# Substitutions in a nanobody against a DUF1330 domain-containing protein

The nanobody covered a largely helical surface of its target, a DUF1330 domain-containing protein, along with adjoining strand and loop residues and the N-terminus. The patch mixed charged side chains with prolines and other nonpolar groups. The structures and binding effects described here were all computed, and none was measured.

Target sequence: MPAYVLVEVSVHDAQTYERYKQLAPPSLKAYGGRYLVKGGPTQALEGTWQPPRFVLLEFPSVELARAWWASPEYAAAKALRHESAHSIMLLVEGVPATTPVTEVGESPA

Starting nanobody sequence: EVQLVESGGGLVQPGGSLRLSCAASGFTDFDDLMSWVRQAPGKGLEWVAVISGHGSYTDYVDSVKGRFTISRDNAKKSLYLQMNSLRAEDTAVYYCARLGYGYYRDPTAYDVRGQGTLVTVSS

Numbering is sequential along each chain and follows no antibody scheme. Target residues are labelled as such, and all others belong to the binder. Each trial modified the running best and was compared with it.

## CDR1 and target K29

Trial 1 made the substitution D32->Y in the first binding loop, CDR1, where the aspartate had formed a salt bridge with target K29. Predicted affinity went up, and the substitution was kept. Y32 packed against the lysine, which gained a salt bridge with D29 and a backbone hydrogen bond with L33, while Y57 lost contact with target A67. The gain may have come from adding packing while a neighbouring aspartate took over the charge pairing.

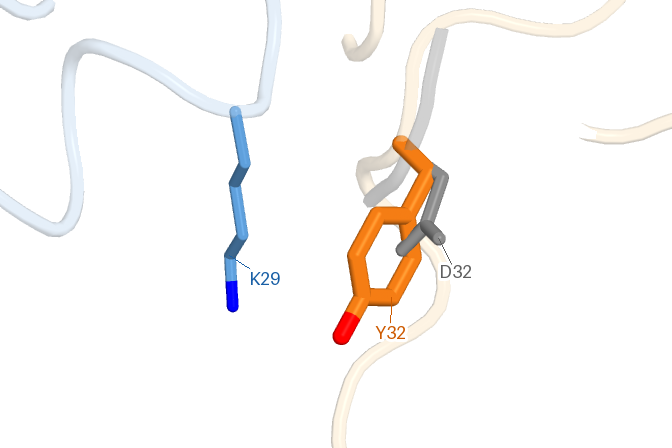
D32->Y beside target K29, with the old side chain in gray, the new one in orange and the target residue in blue. Only one of the repeated predictions is pictured each time, with dashes for its possible hydrogen bonds; the text counts only contacts that most of the models share.

Trial 2 introduced D31->L, replacing an aspartate that both lay against target K29 and paired with its charge. The variant was judged a loser for predicted binding and was set aside. L31 only grazed target K29 and A30, and the L33 backbone hydrogen bond disappeared. In this background, leucine apparently offered little in return for the lost contacts.

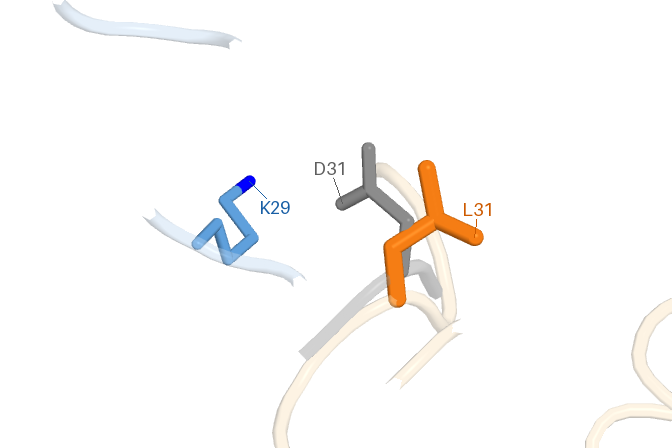
D31->L beside target K29.

## CDR2 and target P72 and E73

Trial 3 tested S56->R at a CDR2 serine that had been hydrogen-bonded to target Y31. With this substitution, the complex was expected to be far more stable, and R56 was carried forward. The arginine rested on target P72 and formed a salt bridge with target E73, although D29 lost its own bridge. Its length and positive charge probably let it engage an acidic site beyond the reach of serine.

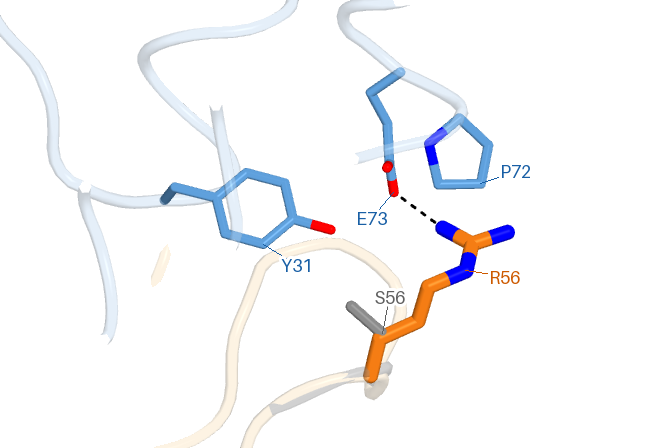
S56->R with target Y31, P72 and E73.

Trial 4 exchanged that arginine, with its proline contact and salt bridge, through R56->F. The predicted effect on affinity was strongly detrimental, so R56 stayed. F56 packed against target P72 and E73 but could not pair with the glutamate's charge. Elsewhere, L99 lost contact with target G32 and the D29 bridge returned. The comparison suggested that bulk alone was insufficient at position 56 and that charge mattered.

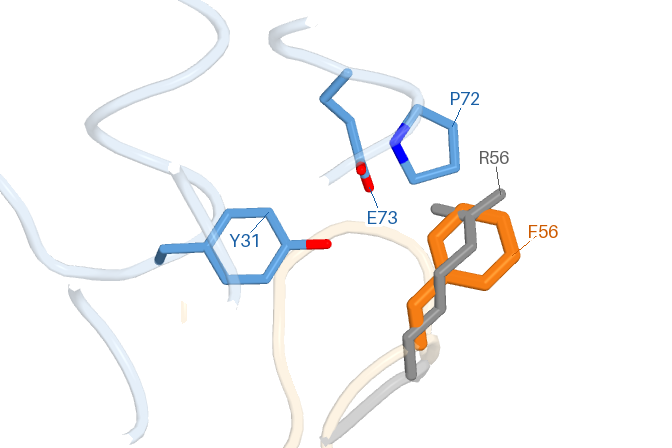
R56->F with target Y31, P72 and E73.

## CDR3 and the CDR1 contacts

Trial 5 placed D106->W in CDR3, at a position with no consistent target contact. Modelled affinity fell sharply, and the substitution was dropped. W106 merely brushed target A97, the binder shifted on the target, and Y104 lost contact with target S61, although the D29 bridge formed. The large ring may have disturbed the fit while adding little of its own.

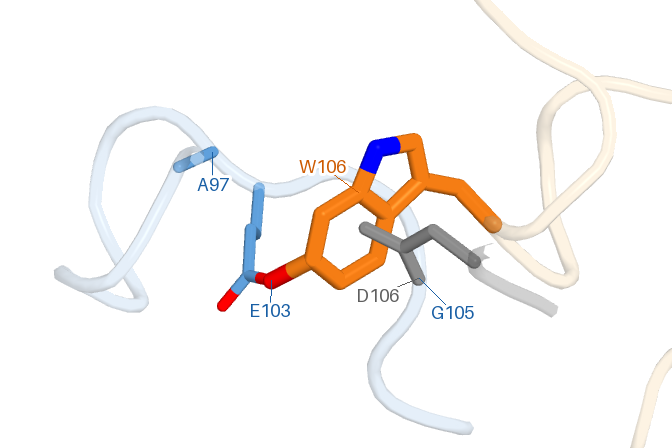
D106->W with target A97, E103 and G105.

Trial 6 combined Y32->D with L99->Y. Y32 had lain against target K29, and L99 in CDR3 against target G32 and P60. The variant was predicted to bind more strongly than the running best, and both substitutions were kept. D32 recovered its salt bridge, Y99 retained the leucine's partners, and L33 gained contact with target P60 while losing its backbone hydrogen bond. A broad ring could suit the glycine and proline surface, but neither substitution was tested alone in this background, so the gain belonged to the pair.

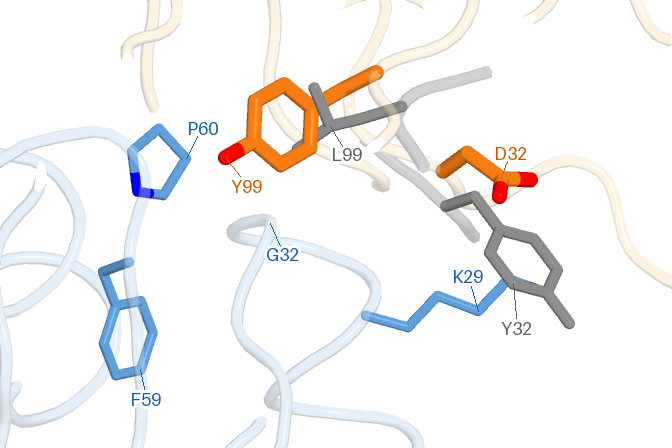
L99->Y and Y32->D with target K29, G32, F59 and P60.

Trial 7 applied D31->L to this new background, where D31 still packed and paired with target K29. Predicted affinity stayed about the same, and the running best was unchanged. L31 again only skimmed target K29 and A30, but D29 gained a bridge to the lysine and Y103 met target S61. These contacts, with D32 now present, may have cushioned a substitution that had been costly in trial 2.

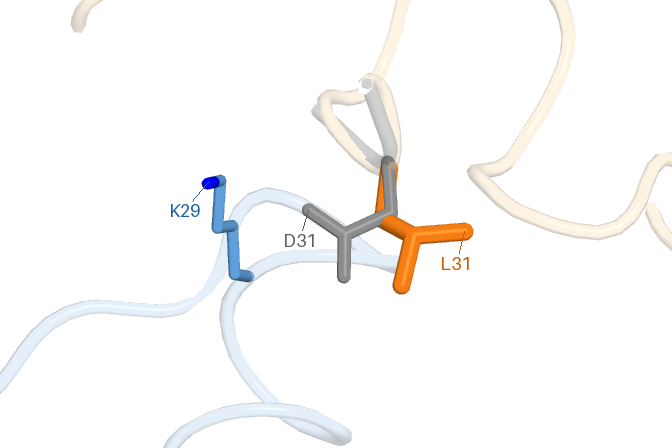
D31->L next to target K29.

Trial 8 paired T28->K in CDR1 with T108->D in CDR3, where neither threonine had touched the target consistently. The pair was rated neutral for predicted binding and was not adopted. Neither new residue made a lasting contact, so the added charges probably lay too far from the target to matter.

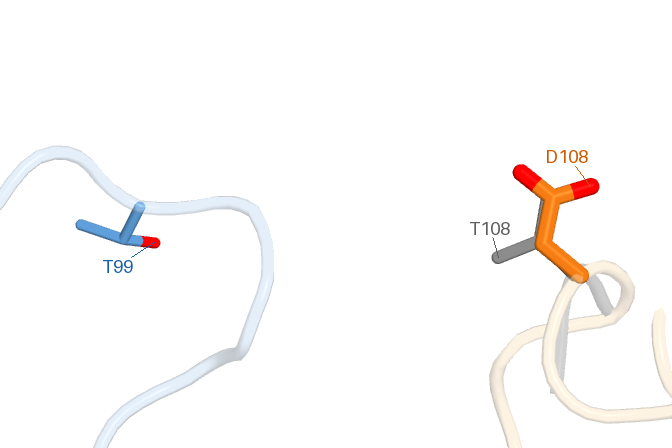
T108->D with target T99.

Trial 9 made D31->T, again removing the aspartate's packing and salt bridge with target K29. The complex was predicted to be more stable, and T31 joined the running best. The threonine made only glancing contact with target K29 and A30, while D29 bridged to the lysine. A small polar residue may suit this spot when D29 and D32 supply the charge. However, leucine had produced similar contacts in trial 7, so the contacts did not explain threonine's advantage.

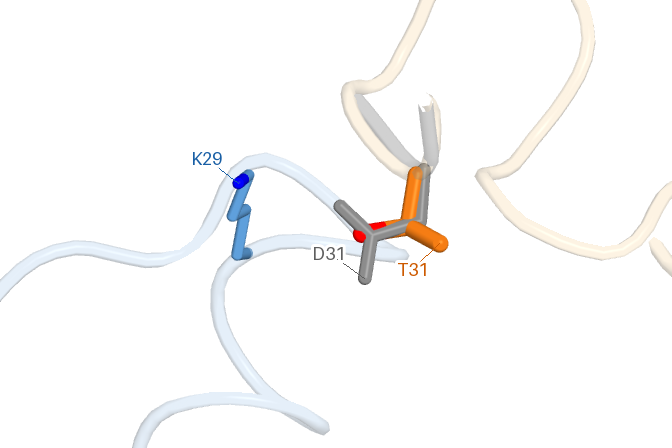
D31->T beside target K29.

## CDR3 and the target N-terminus

Trial 10 combined Y103->I with D106->I. Y103 had rested on target M1, whereas D106 had no regular partner. The computed effect on affinity was highly detrimental, and both were discarded. I103 touched target M1 and P2, and I106 remained unengaged. Target P60 lost both its packing with L33 and its backbone hydrogen bond with Y104. Those losses plausibly mattered, though this trial alone could not assign them to either substitution.

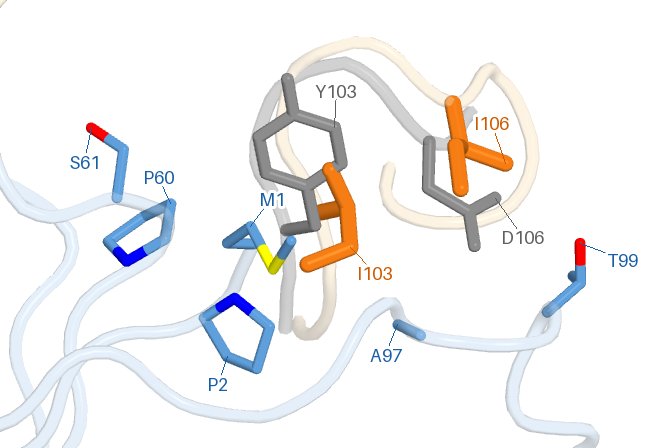
Y103->I and D106->I with target M1, P2, P60, S61, A97 and T99.

Trial 11 replaced the same tyrosine on target M1 through Y103->W. Predicted affinity held roughly steady, and Y103 was retained. W103 also lay against the methionine, and the other contacts were unchanged. Aromatic rings commonly pack well with methionine, and either ring seemed adequate here.

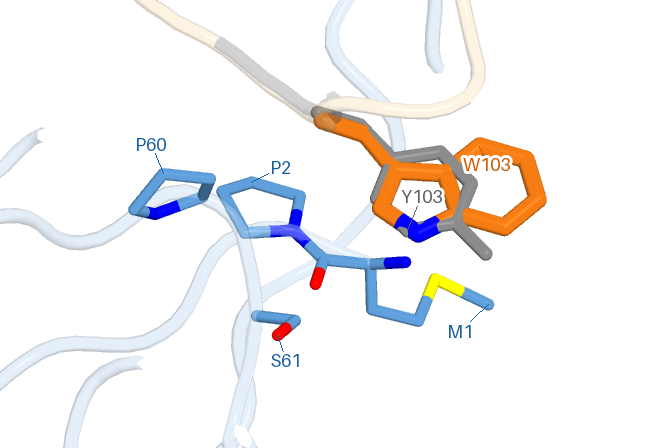
Y103->W with target M1, P2, P60 and S61.

## CDR2 and target E63 and L64

Trial 12 introduced Y57->D, where the tyrosine had packed against target E63 and L64 on a helix. The variant was expected to bind less strongly than the running best and was not kept. D57 scarcely reached target Y31, L64 and A67, and D32 went from a salt bridge with target K29 to simple packing. The short carboxylate probably covered the leucine poorly and may have been repelled by the nearby glutamate.

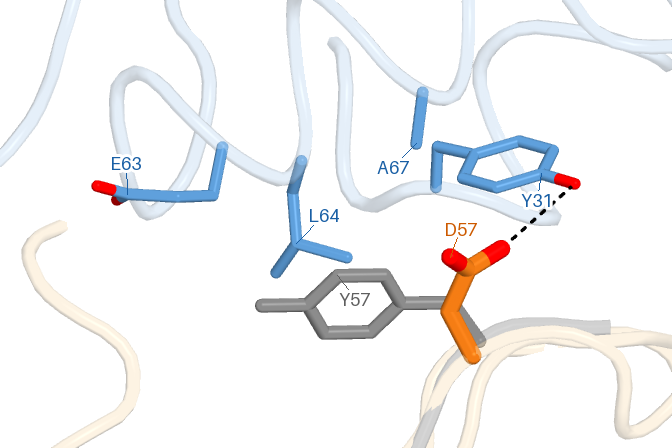
Y57->D with target Y31, E63, L64 and A67.

## Around target R34, P60 and K29

Trial 13 tested Y101->N at a CDR3 tyrosine lying against target R34. Predicted affinity was essentially unchanged, and the running best kept Y101. N101 maintained the arginine contact, and Y103 gained one with target S61. This position therefore appeared not to require a ring.

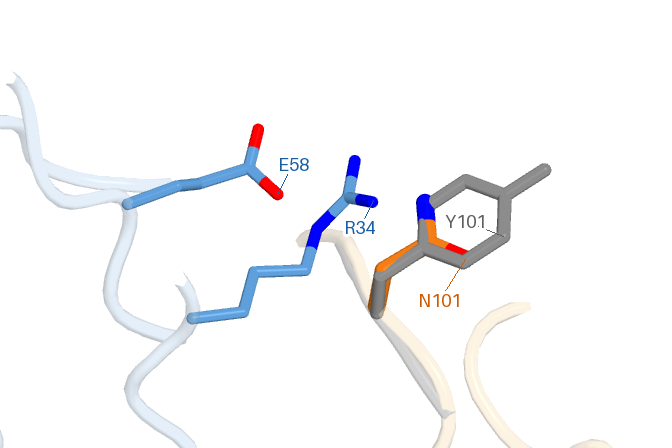
Y101->N with target R34 and E58.

Trial 14 made G102->M at a glycine in faint contact with target P2, E58, F59 and P60. The substitution counted as a loss for modelled binding and was rejected. M102 packed against target A97 and D32 against target K29, but Y104 lost its backbone hydrogen bond to target P60. Glycine's small size or flexibility may have allowed the loop shape that this bond needed.

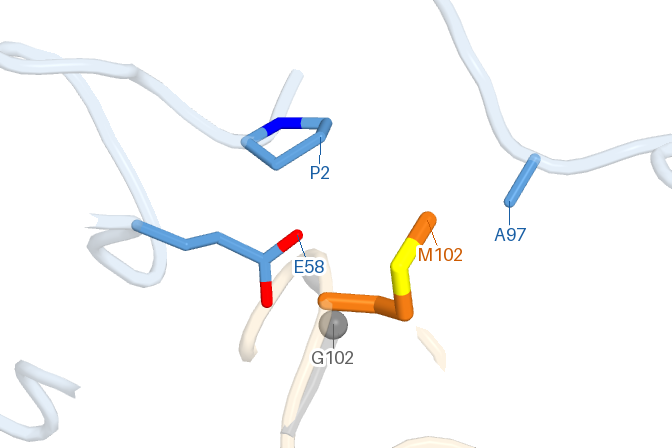
G102->M with target P2, E58 and A97.

Trial 15 examined Y103->I alone, replacing the ring that lay on target M1. The resulting complex was predicted to be far less stable, so Y103 remained. I103 contacted target M1, P2 and A97, yet the L33 and Y104 interactions with target P60 were lost as in trial 10, along with the D32 salt bridge. This substitution was thus sufficient for a large penalty without D106->I. Since tryptophan had been tolerated, a flat ring probably seated the loop in a way that branched isoleucine could not.

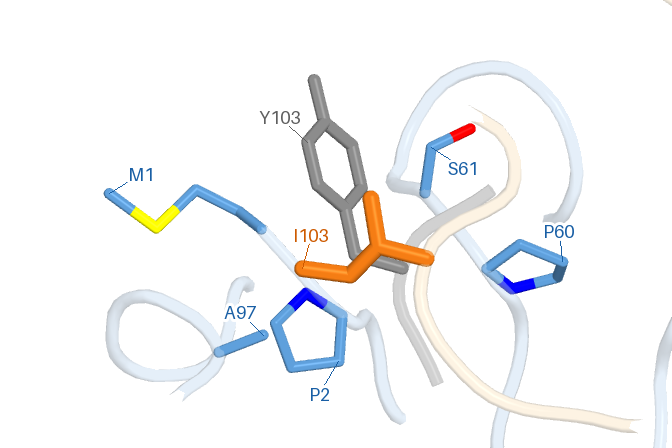
Y103->I with target M1, P2, P60, S61 and A97.

Trial 16 combined T31->D with Y101->N. T31 had lightly touched target K29 and A30, and Y101 had packed against target R34. The expected effect on affinity was detrimental, and neither was adopted. D31 regained its packing and salt bridge with target K29, and N101 still met target R34. However, the D29 bridge disappeared, as did the hydrogen bonds from H54 to target E73 and from Y104 to target P60. Because Y101->N alone had been neutral, T31->D was the likelier cause, in agreement with trial 9.

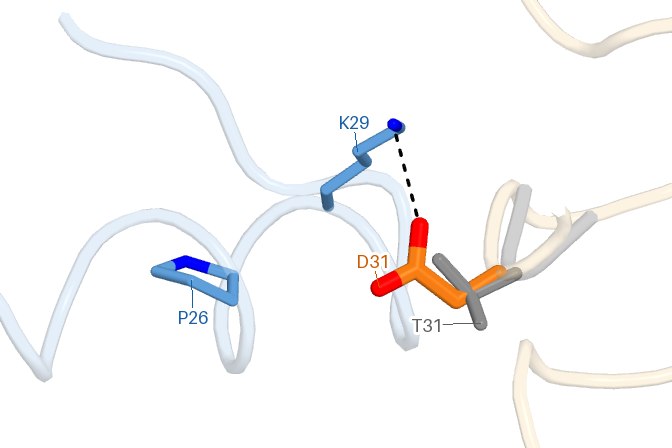
T31->D with target P26 and K29.

## The interface as a whole

The best design overall was the trial 9 variant, which differed from the start by D31->T, S56->R and L99->Y. Its predicted binding was far better than that of the starting nanobody, and its interface was modelled with confidence.

Final sequence: EVQLVESGGGLVQPGGSLRLSCAASGFTDFTDLMSWVRQAPGKGLEWVAVISGHGRYTDYVDSVKGRFTISRDNAKKSLYLQMNSLRAEDTAVYYCARYGYGYYRDPTAYDVRGQGTLVTVSS

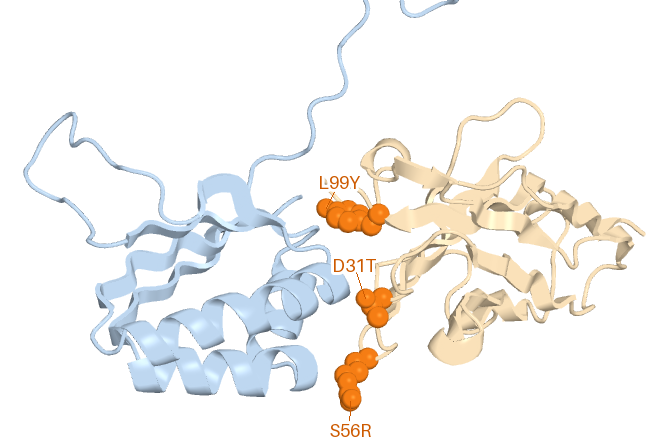
The whole final complex, with the target in pale blue, the binder in pale orange and the side chains that differ from the start as orange spheres.

The predictions favored a binder that matched the target's charges, with arginine at position 56 for target E73 and aspartates at 29 and 32 for target K29, alongside threonine at 31. They also favored covering target G32, P60 and L64 with nonpolar or aromatic side chains, supplied here by L33, Y57, Y99 and Y104. In CDR3, glycine at 102 and an aromatic ring at 103 were preferred, both accompanying the backbone hydrogen bond from Y104 to target P60, while position 101 tolerated a smaller polar residue. The predictions argued against phenylalanine at 56, aspartate at 57, a return to aspartate at 31, methionine at 102, isoleucine at 103 and tryptophan at 106.